A phenylalanine, set among the aliphatic side chains of neighbouring β-strands, marks the site considered here on LptA, a lipopolysaccharide export protein from Corallincola. The binder is a nanobody, numbered sequentially along its chain. All structures and changes in binding described below are computed, and none has been measured.

Target sequence: MNLKNRFTFSLVGLLLTTSASLSAVESDFNKEVRVDAKRQSIDIQKGIISFFDDVTVNQGTLQIFADTLQVEQSAGAGKEVLIAVGKPAKFSQVLESGQKMHAEAAEIRYRLADNTIQLTGAAVLTQQDSVVKGETIHYDIAKQKMVAESGTDKDDRVTTIFLPEQLQQQLGESKE

Starting nanobody: EVQLVESGGGLVQAGGSLRLSCVASGINSSLGDLAWYRQPPGNERDWVATIIGRILYYADSVKGRFTVSRDNAKNTLYLQMNSLEPEDTATYYCWDYKNNIWGQGTLVTVSS

In silico complex, binder last:
């Protein structure tokens, strides 16, 4: 039995109050990607470029923190994949609502071609008072939407924790 | 055949700024996969910054002070160096790591 459970968080309702900013706000995925690290190693024959020791990825408000980062270039220019690994690797972004989202996992893959991030290995996402847990979380940077999946073991589950009162308040405010 | 020529080095006071240039030429020359390294006097080459596609990678030692940019029309990679300190004194090299081609280097001396 496929036990993959999908939870989608839509931020559309939270963004309705920002219609006046359509021309003024530049989304993170359009901004320069910058990586900071202590060391670089290049395997020219394998086409593997690695960065080590307190690696930080920044793109506007989007941040990744990891122990190592590998760059896969095999799909061609503009199609690089950044593979960040840590104990845990950490991800954060300020959403269009102004709230900060945090996530962590063993591995974070940032696919530049389609602006997607995949968190794998005990993935945890935290937004305000909500916590989503799964084996894998898929996140679309441009749409600010995520889907969480459990592992393939029949006992694996996706876990979500809300405080109902805060959720109701947040949804009520976004409708105004 | 790729050829890289660095320029823009010189003597500068601590706290000052310099911009280095790396001009790439030859068949299949490209600015998409280049790195800056530096060799301080009497020491090994140290990594400074790398560009891969549209992503910029910086060593922590130059974070926030150095900026890589490029002008594809001029086939030139730039290294803007701000807030220079004497420890930044080195010969700076441009490296095409896919073709394993180094430039000749340009000397930067930062005086106190």
């Amino acid at each position: 039995m496929n036990l993959k459970n999908r939870f989608t968080f839509s931020l559309v309702g939270l963004l309705l109050t920002t219609s006046a900013s359509l021309s003024a706000v530049e989304s993170d995925f359009n901004k320069e990607v910058r990586v900071d690290a202590k060391r670089q190693s290049i395997d020219i024959q394998k086409g593997i470029i690695s960065f080590f020791d307190d690696v930080t990825v920044n793109q506007g408000t989007l941040q990744i923190f990891a122990d190592t980062l590998q760059v896969e270039q095999s799909a061609g220019a503009g199609k690089e994949v950044l593979i960040a690994v840590g104990k845990p690797a950490k991800f954060s972004q300020v959403l269009e609502s102004g709230q900060k989202m945090h996530a962590e996992a063993a591995e974070i893959r940032y696919r530049l071609a389609d602006n997607t991030i995949q968190l794998t290995g005990a993935a945890v996402l935290t937004q305000q008072d909500s916590v989503v847990k799964g084996e894998t979380i898929h996140y679309d940077i441009a749409k600010q939407k995520m889907v969480a999946e459990s592992g393939t073991d029949k006992d694996d589950r996706v876990t979500t924790i809300f405080l109902p009162e805060q959720l109701q308040q947040q949804l009520g405010e976004s409708k105004e | 055949e790729v050829q890289l020529v660095e320029s823009g080095g010189g003597l500068v006071q601590a706290g000052g700024s310099l911009r280095l240039s790396c001009v790439a030429s030859g068949i299949n020359s490209s600015l998409g996969d280049l790195a800056w390294y530096r060799q301080p006097p009497g020491n090994e080459r140290d990594w400074v910054a790398t560009i891969i596609g549209r992503i910029l990678y910086y060593a922590d030692s130059v974070k926030g002070r150095f900026t890589v940019s490029r002008d594809n029309a001029k086939n030139t990679l730039y290294l803007q160096m701000n807030s220079l300190e004497p420890e930044d004194t080195a010969t700076y090299y441009c490296w095409d790591y896919k073709n394993n081609i180094w430039g000749q280097g340009t000397l930067v001396t930062v005086s106190s």

The phenylalanine is target Phe51, which initially touches binder Trp47, Ile52 and Tyr57. Beside it, the binder's backbone at positions 56, 58 and 60 pairs with target Val35 and Ala37, while Trp95 and Tyr97 of CDR3 rest on target Ile42. Each variant is built on the incumbent, the best design up to that point.

## Variant 1: Y57D and Y97F

With Y57D and Y97F, the predicted strength of binding shrinks sharply, and the starting design stays. No reliable pose emerges. Binder Tyr57 lies against target Val35, Phe51 and Val71, where burying an aspartate is probably costly. Y97F removes only a hydroxyl near target Ile42 and Ile49, but its share cannot be separated.

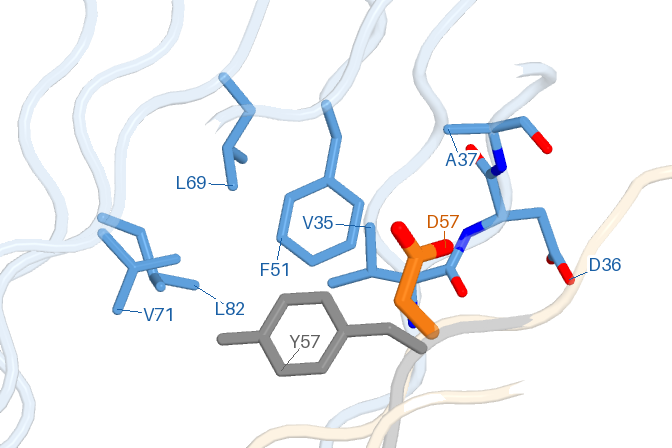
Y57D, laid onto the earlier pose near target Val35, Phe51 and Val71, with the old side chain gray, the new one orange and target residues blue. Throughout, dashed lines are the polar contacts of just the one model drawn; a bond that most other predictions lack is treated as absent in the text.

## Variant 2: D33Y and G53N

The interface carrying D33Y and G53N is likely equal to the incumbent's, and neither is kept. Binder position 33 trades its hydrogen bond to target Gln73 for one to Glu80. Asn53 also bonds to and lies against Glu80, which the glycine only grazed. These exposed polar gains may simply offset the loss.

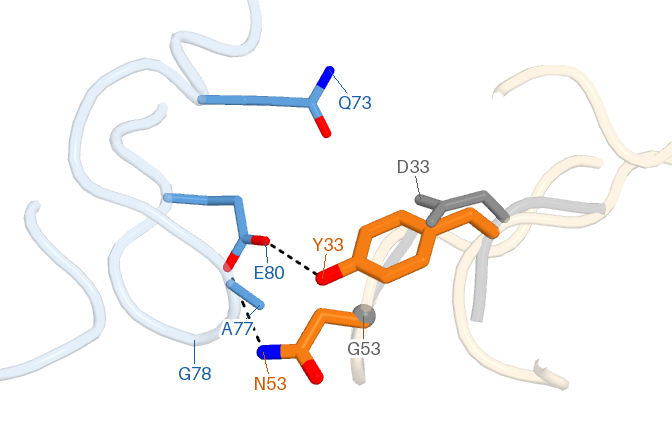
D33Y and G53N with target Gln73 and Glu80.

## Variant 3: R54G and Y97L

For R54G with Y97L, we would expect much weaker binding than the incumbent's, and the pair is dropped. The complex cannot be placed with confidence. Binder Arg54 has no persistent contact to lose, although glycine could loosen CDR2. Leucine may cover target Ile42 and Ile49 less well than a flat ring.

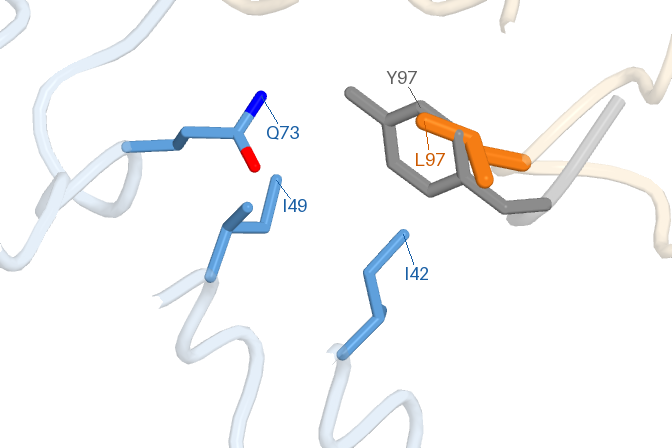
Y97L, laid onto the earlier pose near target Ile42 and Ile49.

## Variant 4: L34M and Y97E

Once L34M and Y97E are introduced, the nanobody is predicted to be a far weaker binder, and both are discarded. There is no dependable pose. Binder Leu34 does not steadily touch the target, so the likelier cause is a carboxylate facing target Ile42 and Ile49, which cannot compensate its charge.

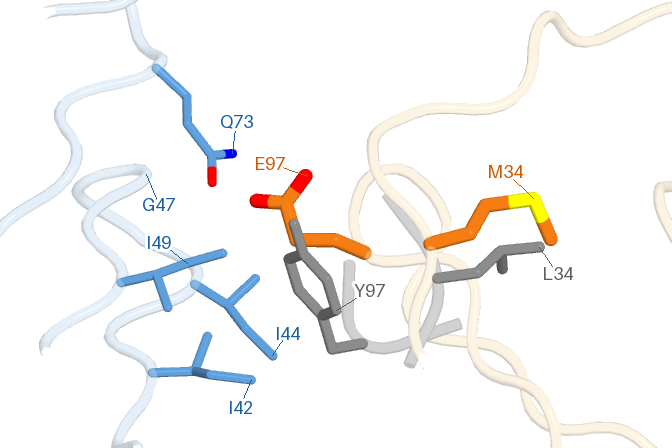
Y97E and L34M, with target Ile42, Ile44 and Ile49.

## Variant 5: T50V and Y57F

Bearing T50V and Y57F, the design is expected to bind much less readily and is set aside. Each substitution removes a hydroxyl, and the pose shifts. Binder position 50 loses its hydrogen bond to target Gln40 and meets Ile44 instead. Phe57 keeps target Phe51 but exchanges Val35 and Val71 for Ile42 and Ile49, while binder Asp33 ends up near the like charge of target Glu80. The Gln40 bond may help hold the nanobody in register.

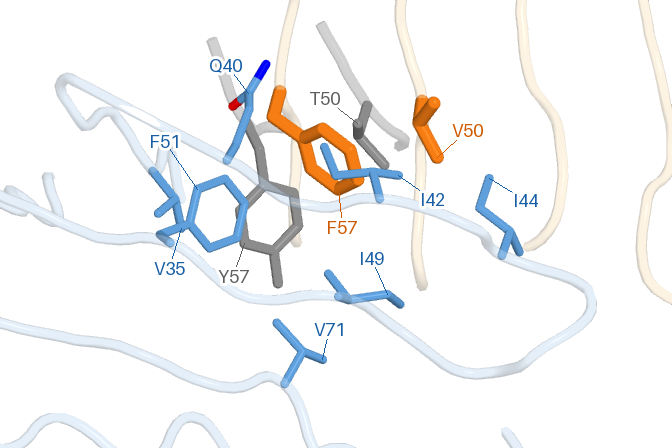
Y57F and T50V with target Gln40, Ile42, Ile44, Ile49 and Phe51.

## Variant 6: D33H and L56Q

The D33H and L56Q substitutions enhance predicted affinity, and this variant becomes the incumbent. Binder Gln56 keeps the backbone bond to target Val35, adds one to Val33, and hydrogen-bonds to Glu32 and Arg34. An amide, both donor and acceptor, plausibly suits these charged neighbours better than leucine. His33 gives up the bond to target Gln73, though removing an acid near Glu80 might help. Binder Ile52 loses touch with target Phe51.

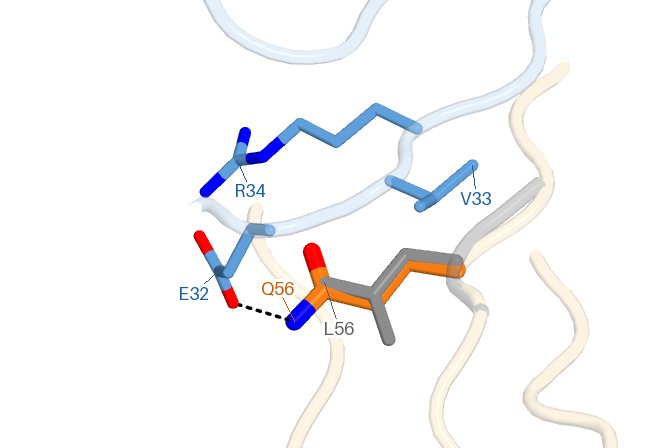
L56Q with target Glu32, Val33 and Arg34.

## Variant 7: N28I and G53R

With N28I and G53R, modelled binding strength falls steeply, so the incumbent stands. No credible pose is found. Binder Asn28 has no lasting target contact, and Gly53 only brushes target Glu80. Arginine might seem a natural partner for that acid, but its bulk or the CDR1 change may disturb the loops.

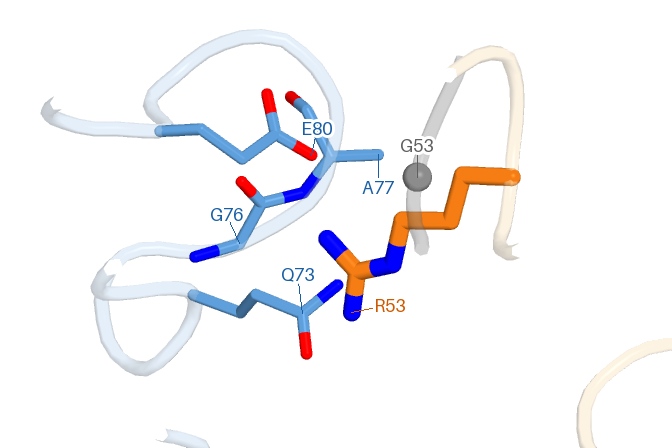
G53R near target Gln73 and Glu80.

## Variant 8: L34M and R54K

The interface with L34M and R54K is likely far worse than the incumbent's, and the pair is rejected. Its pose is uncertain. Binder Leu34 makes no regular contact, and Arg54 only skims target Lys31, Val33, Gln59, Leu112 and Asn115. The contacts do not explain so large a loss from two conservative changes.

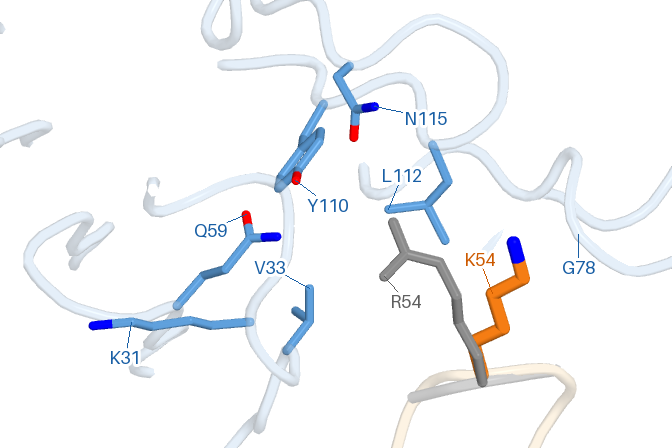
R54K, laid onto the earlier pose near target Lys31, Val33, Gln59 and Leu112.

## Variant 9: R54K and N100Q

For R54K with N100Q, we would expect binding well below the incumbent's, and the variant goes no further. The nanobody docks differently, with neither new residue steadily touching the target. Binder Asn100 previously lay against target Ile44, and the longer glutamine may fit there poorly, although neither substitution is isolated.

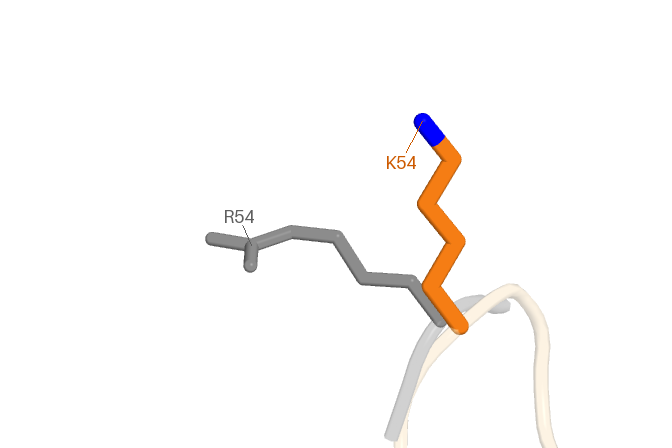
R54K, with the old binder laid onto the new pose and no target residue close enough to draw.

## Variant 10: T50A and N100T

Once T50A and N100T are made, the nanobody becomes a much weaker binder in prediction, and neither is retained. No pose is well supported. Alanine cannot make binder Thr50's hydrogen bond to target Gln40, echoing variant 5, while branched threonine may alter the fit of position 100 against target Ile44.

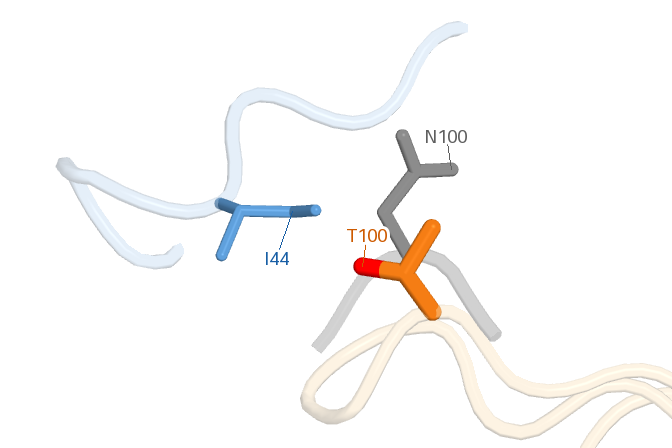
N100T beside target Ile44.

## Variant 11: I52L and Q56L

Carrying I52L and Q56L, the design is predicted to bind far less readily and is not adopted. Binder Leu52 touches the same target residues as isoleucine: Ile49, Val71 and Gln73. Leu56 keeps both backbone bonds but merely rests on target Glu32, losing the hydrogen bonds to it and Arg34. This supports a polar residue at 56, though altered branching at 52 may also cost something.

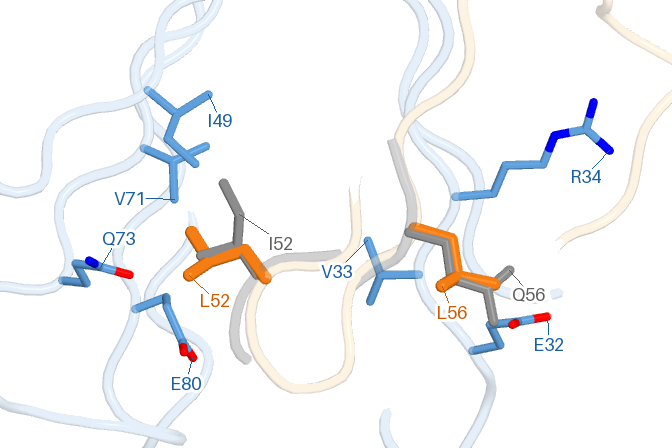
I52L and Q56L with target Glu32, Arg34, Ile49, Val71 and Gln73.

## Variant 12: R54S and Y97D

The R54S and Y97D substitutions greatly reduce predicted affinity, leaving the incumbent in place. No trustworthy pose results. Serine shortens a binder side chain that touches the target only lightly. Aspartate, like glutamate earlier, replaces the ring over target Ile42 and Ile49 with a charge, probably the more damaging change.

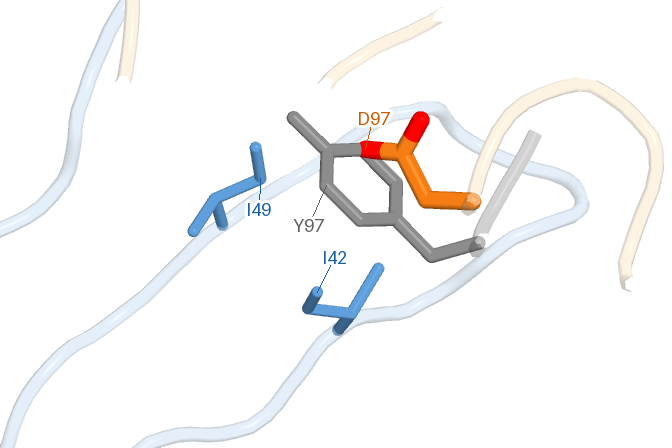
Y97D, laid onto the earlier pose near target Ile42 and Ile49.

## Variant 13: R54I and Y97N

With R54I and Y97N, computed binding strength drops heavily, and both are abandoned. The docking is unresolved. Asparagine is neutral, so charge alone seems insufficient to explain the losses involving binder position 97; coverage of target Ile42 and Ile49 may matter too. Isoleucine at 54 could independently strain CDR2.

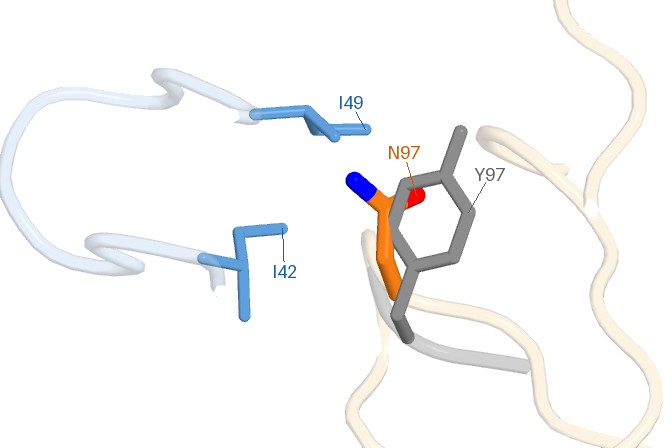
Y97N beside target Ile42 and Ile49.

## Variant 14: G53D and Y58D

The interface bearing G53D and Y58D is likely much poorer than the incumbent's, which remains. In a different pose, binder Asp58 forms a salt bridge and a backbone hydrogen bond with target Arg39, replacing the pairing with Val35 and Ala37. Asp53 finds no stable partner and may be repelled from target Glu80. The salt bridge appears a poor exchange for strand pairing.

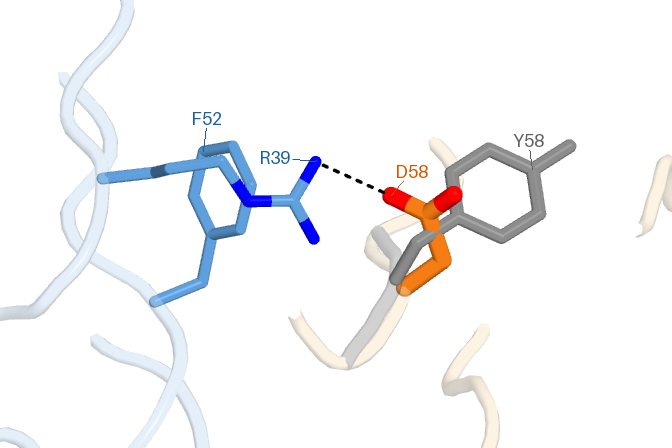
Y58D with target Arg39 and Phe52, the old binder laid onto the new pose.

## Variant 15: R54K and Y97H

For R54K with Y97H, we would expect far weaker binding, and the incumbent is unchanged. No convincing pose appears. Lysine preserves the charge at binder position 54. Histidine preserves a ring at 97, but a smaller, more polar one that may cover target Ile42 and Ile49 inadequately.

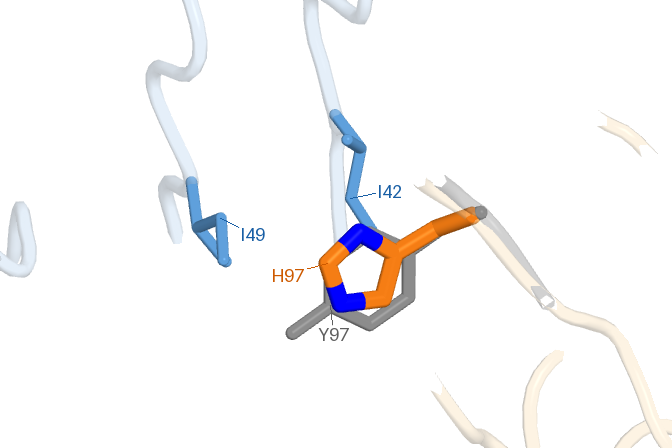
Y97H, laid onto the earlier pose near target Ile42 and Ile49.

## Variant 16: G53L and R54N

Once G53L and R54N are introduced, the nanobody is modelled as a much weaker binder, and the pair is dropped. It has no well-defined pose. Both binder positions had only glancing contacts. Leucine lacks the hydrogen bonding to target Glu80 seen with asparagine at 53, but two adjacent changes could also reshape the loop.

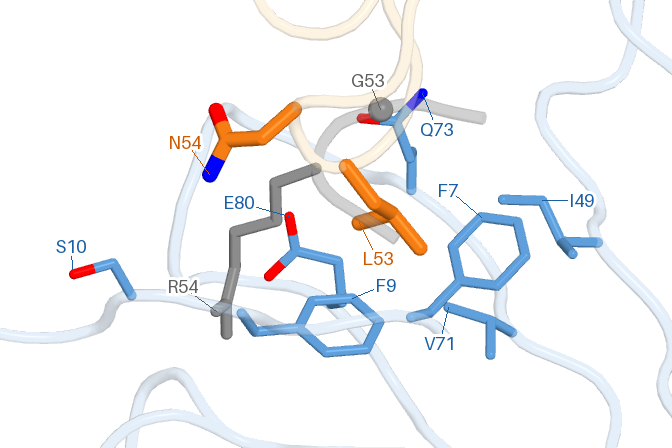
G53L and R54N with target Ile49, Val71, Gln73 and Glu80.

## Variant 17: Y57I and Y58N

With Y57I and Y58N, the design is expected to bind about as before, and neither is carried forward. Binder Ile57 retains target Val35 and Phe51 but loses Val71. Asn58 keeps the pairing with target Val35 and Ala37, which needs only the backbone. Binder Ile52 regains target Phe51, Arg54 bonds to the backbone of target Phe29, and Ile55 reaches target Glu80. Neither tyrosine ring seems essential.

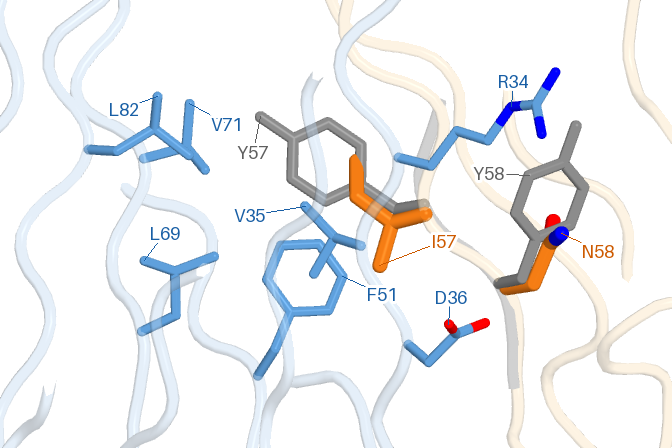
Y57I and Y58N with target Arg34, Val35, Phe51 and Val71.

## Variant 18: R54K and Y57A

The R54K and Y57A substitutions enhance predicted affinity, and both are kept. Binder Lys54 hydrogen-bonds to the backbone of target Phe29 and lies against Leu112. Ala57 loses target Val71 but still touches Val35 and Phe51, while binder Ile52 and Ile55 gain target Phe51 and Glu80, respectively. Similar gains accompanied Y57I, suggesting that less bulk at 57 lets CDR2 settle closer. Lysine also appeared in three much poorer variants, so its value probably depends on context.

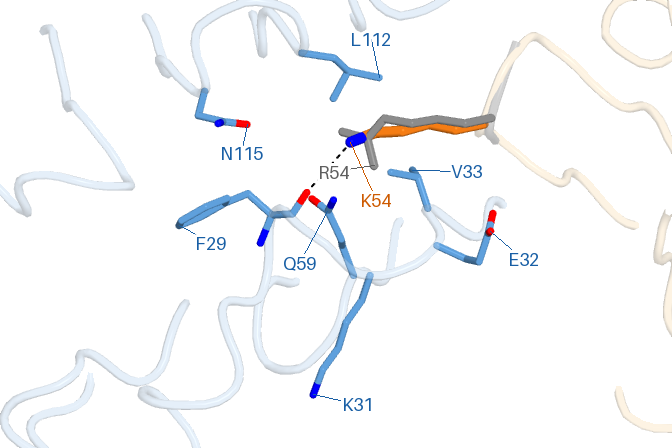
R54K with target Phe29, Val33 and Leu112.

## What the target wants

The best design is variant 18, which carries D33H, R54K, L56Q and Y57A. It has a confidently modelled interface and is predicted to bind far better than the starting nanobody.

Final nanobody: EVQLVESGGGLVQAGGSLRLSCVASGINSSLGHLAWYRQPPGNERDWVATIIGKIQAYADSVKGRFTVSRDNAKNTLYLQMNSLEPEDTATYYCWDYKNNIWGQGTLVTVSS

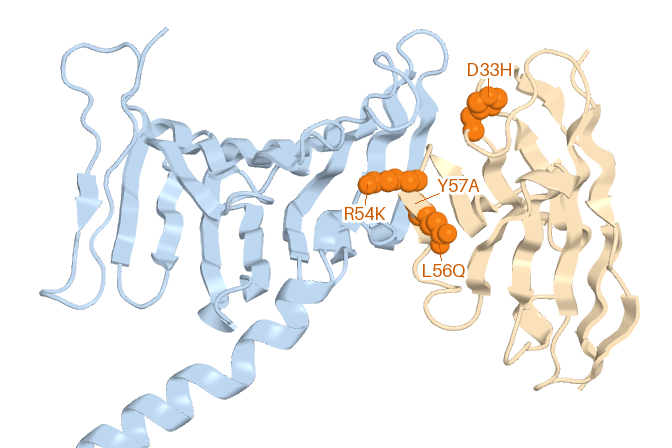
The final complex, with the target pale blue, the binder pale orange and side chains that differ from the start as orange spheres.

The predictions favor a binder whose backbone at 56, 58 and 60 pairs with target Val33, Val35 and Ala37. Position 56 seems to prefer glutamine, although its side-chain bonds are not evident in the final model. Position 57 suits a small or aliphatic residue against target Val35 and Phe51, and with alanine there, lysine at 54 reaches target Phe29.

Around this strand, the predictions favor keeping binder Tyr37, Trp47 and Thr50 as hydrogen-bond partners for target Gln40. Binder Ile52 and Ile55 supply nonpolar cover for the patches around target Phe51 and Leu82, while Trp95, Tyr97 and Asn100 together cover target Ile42, Ile44 and Ile49.

The changes to avoid are acids at binder positions 57 and 97, loss of the Thr50 hydroxyl, bulky or charged residues at 53, and anything that trades away the strand pairing. Every replacement of Tyr97 accompanies a large predicted loss, so it is best retained. Because all substitutions come in pairs, these preferences for individual positions remain inferences.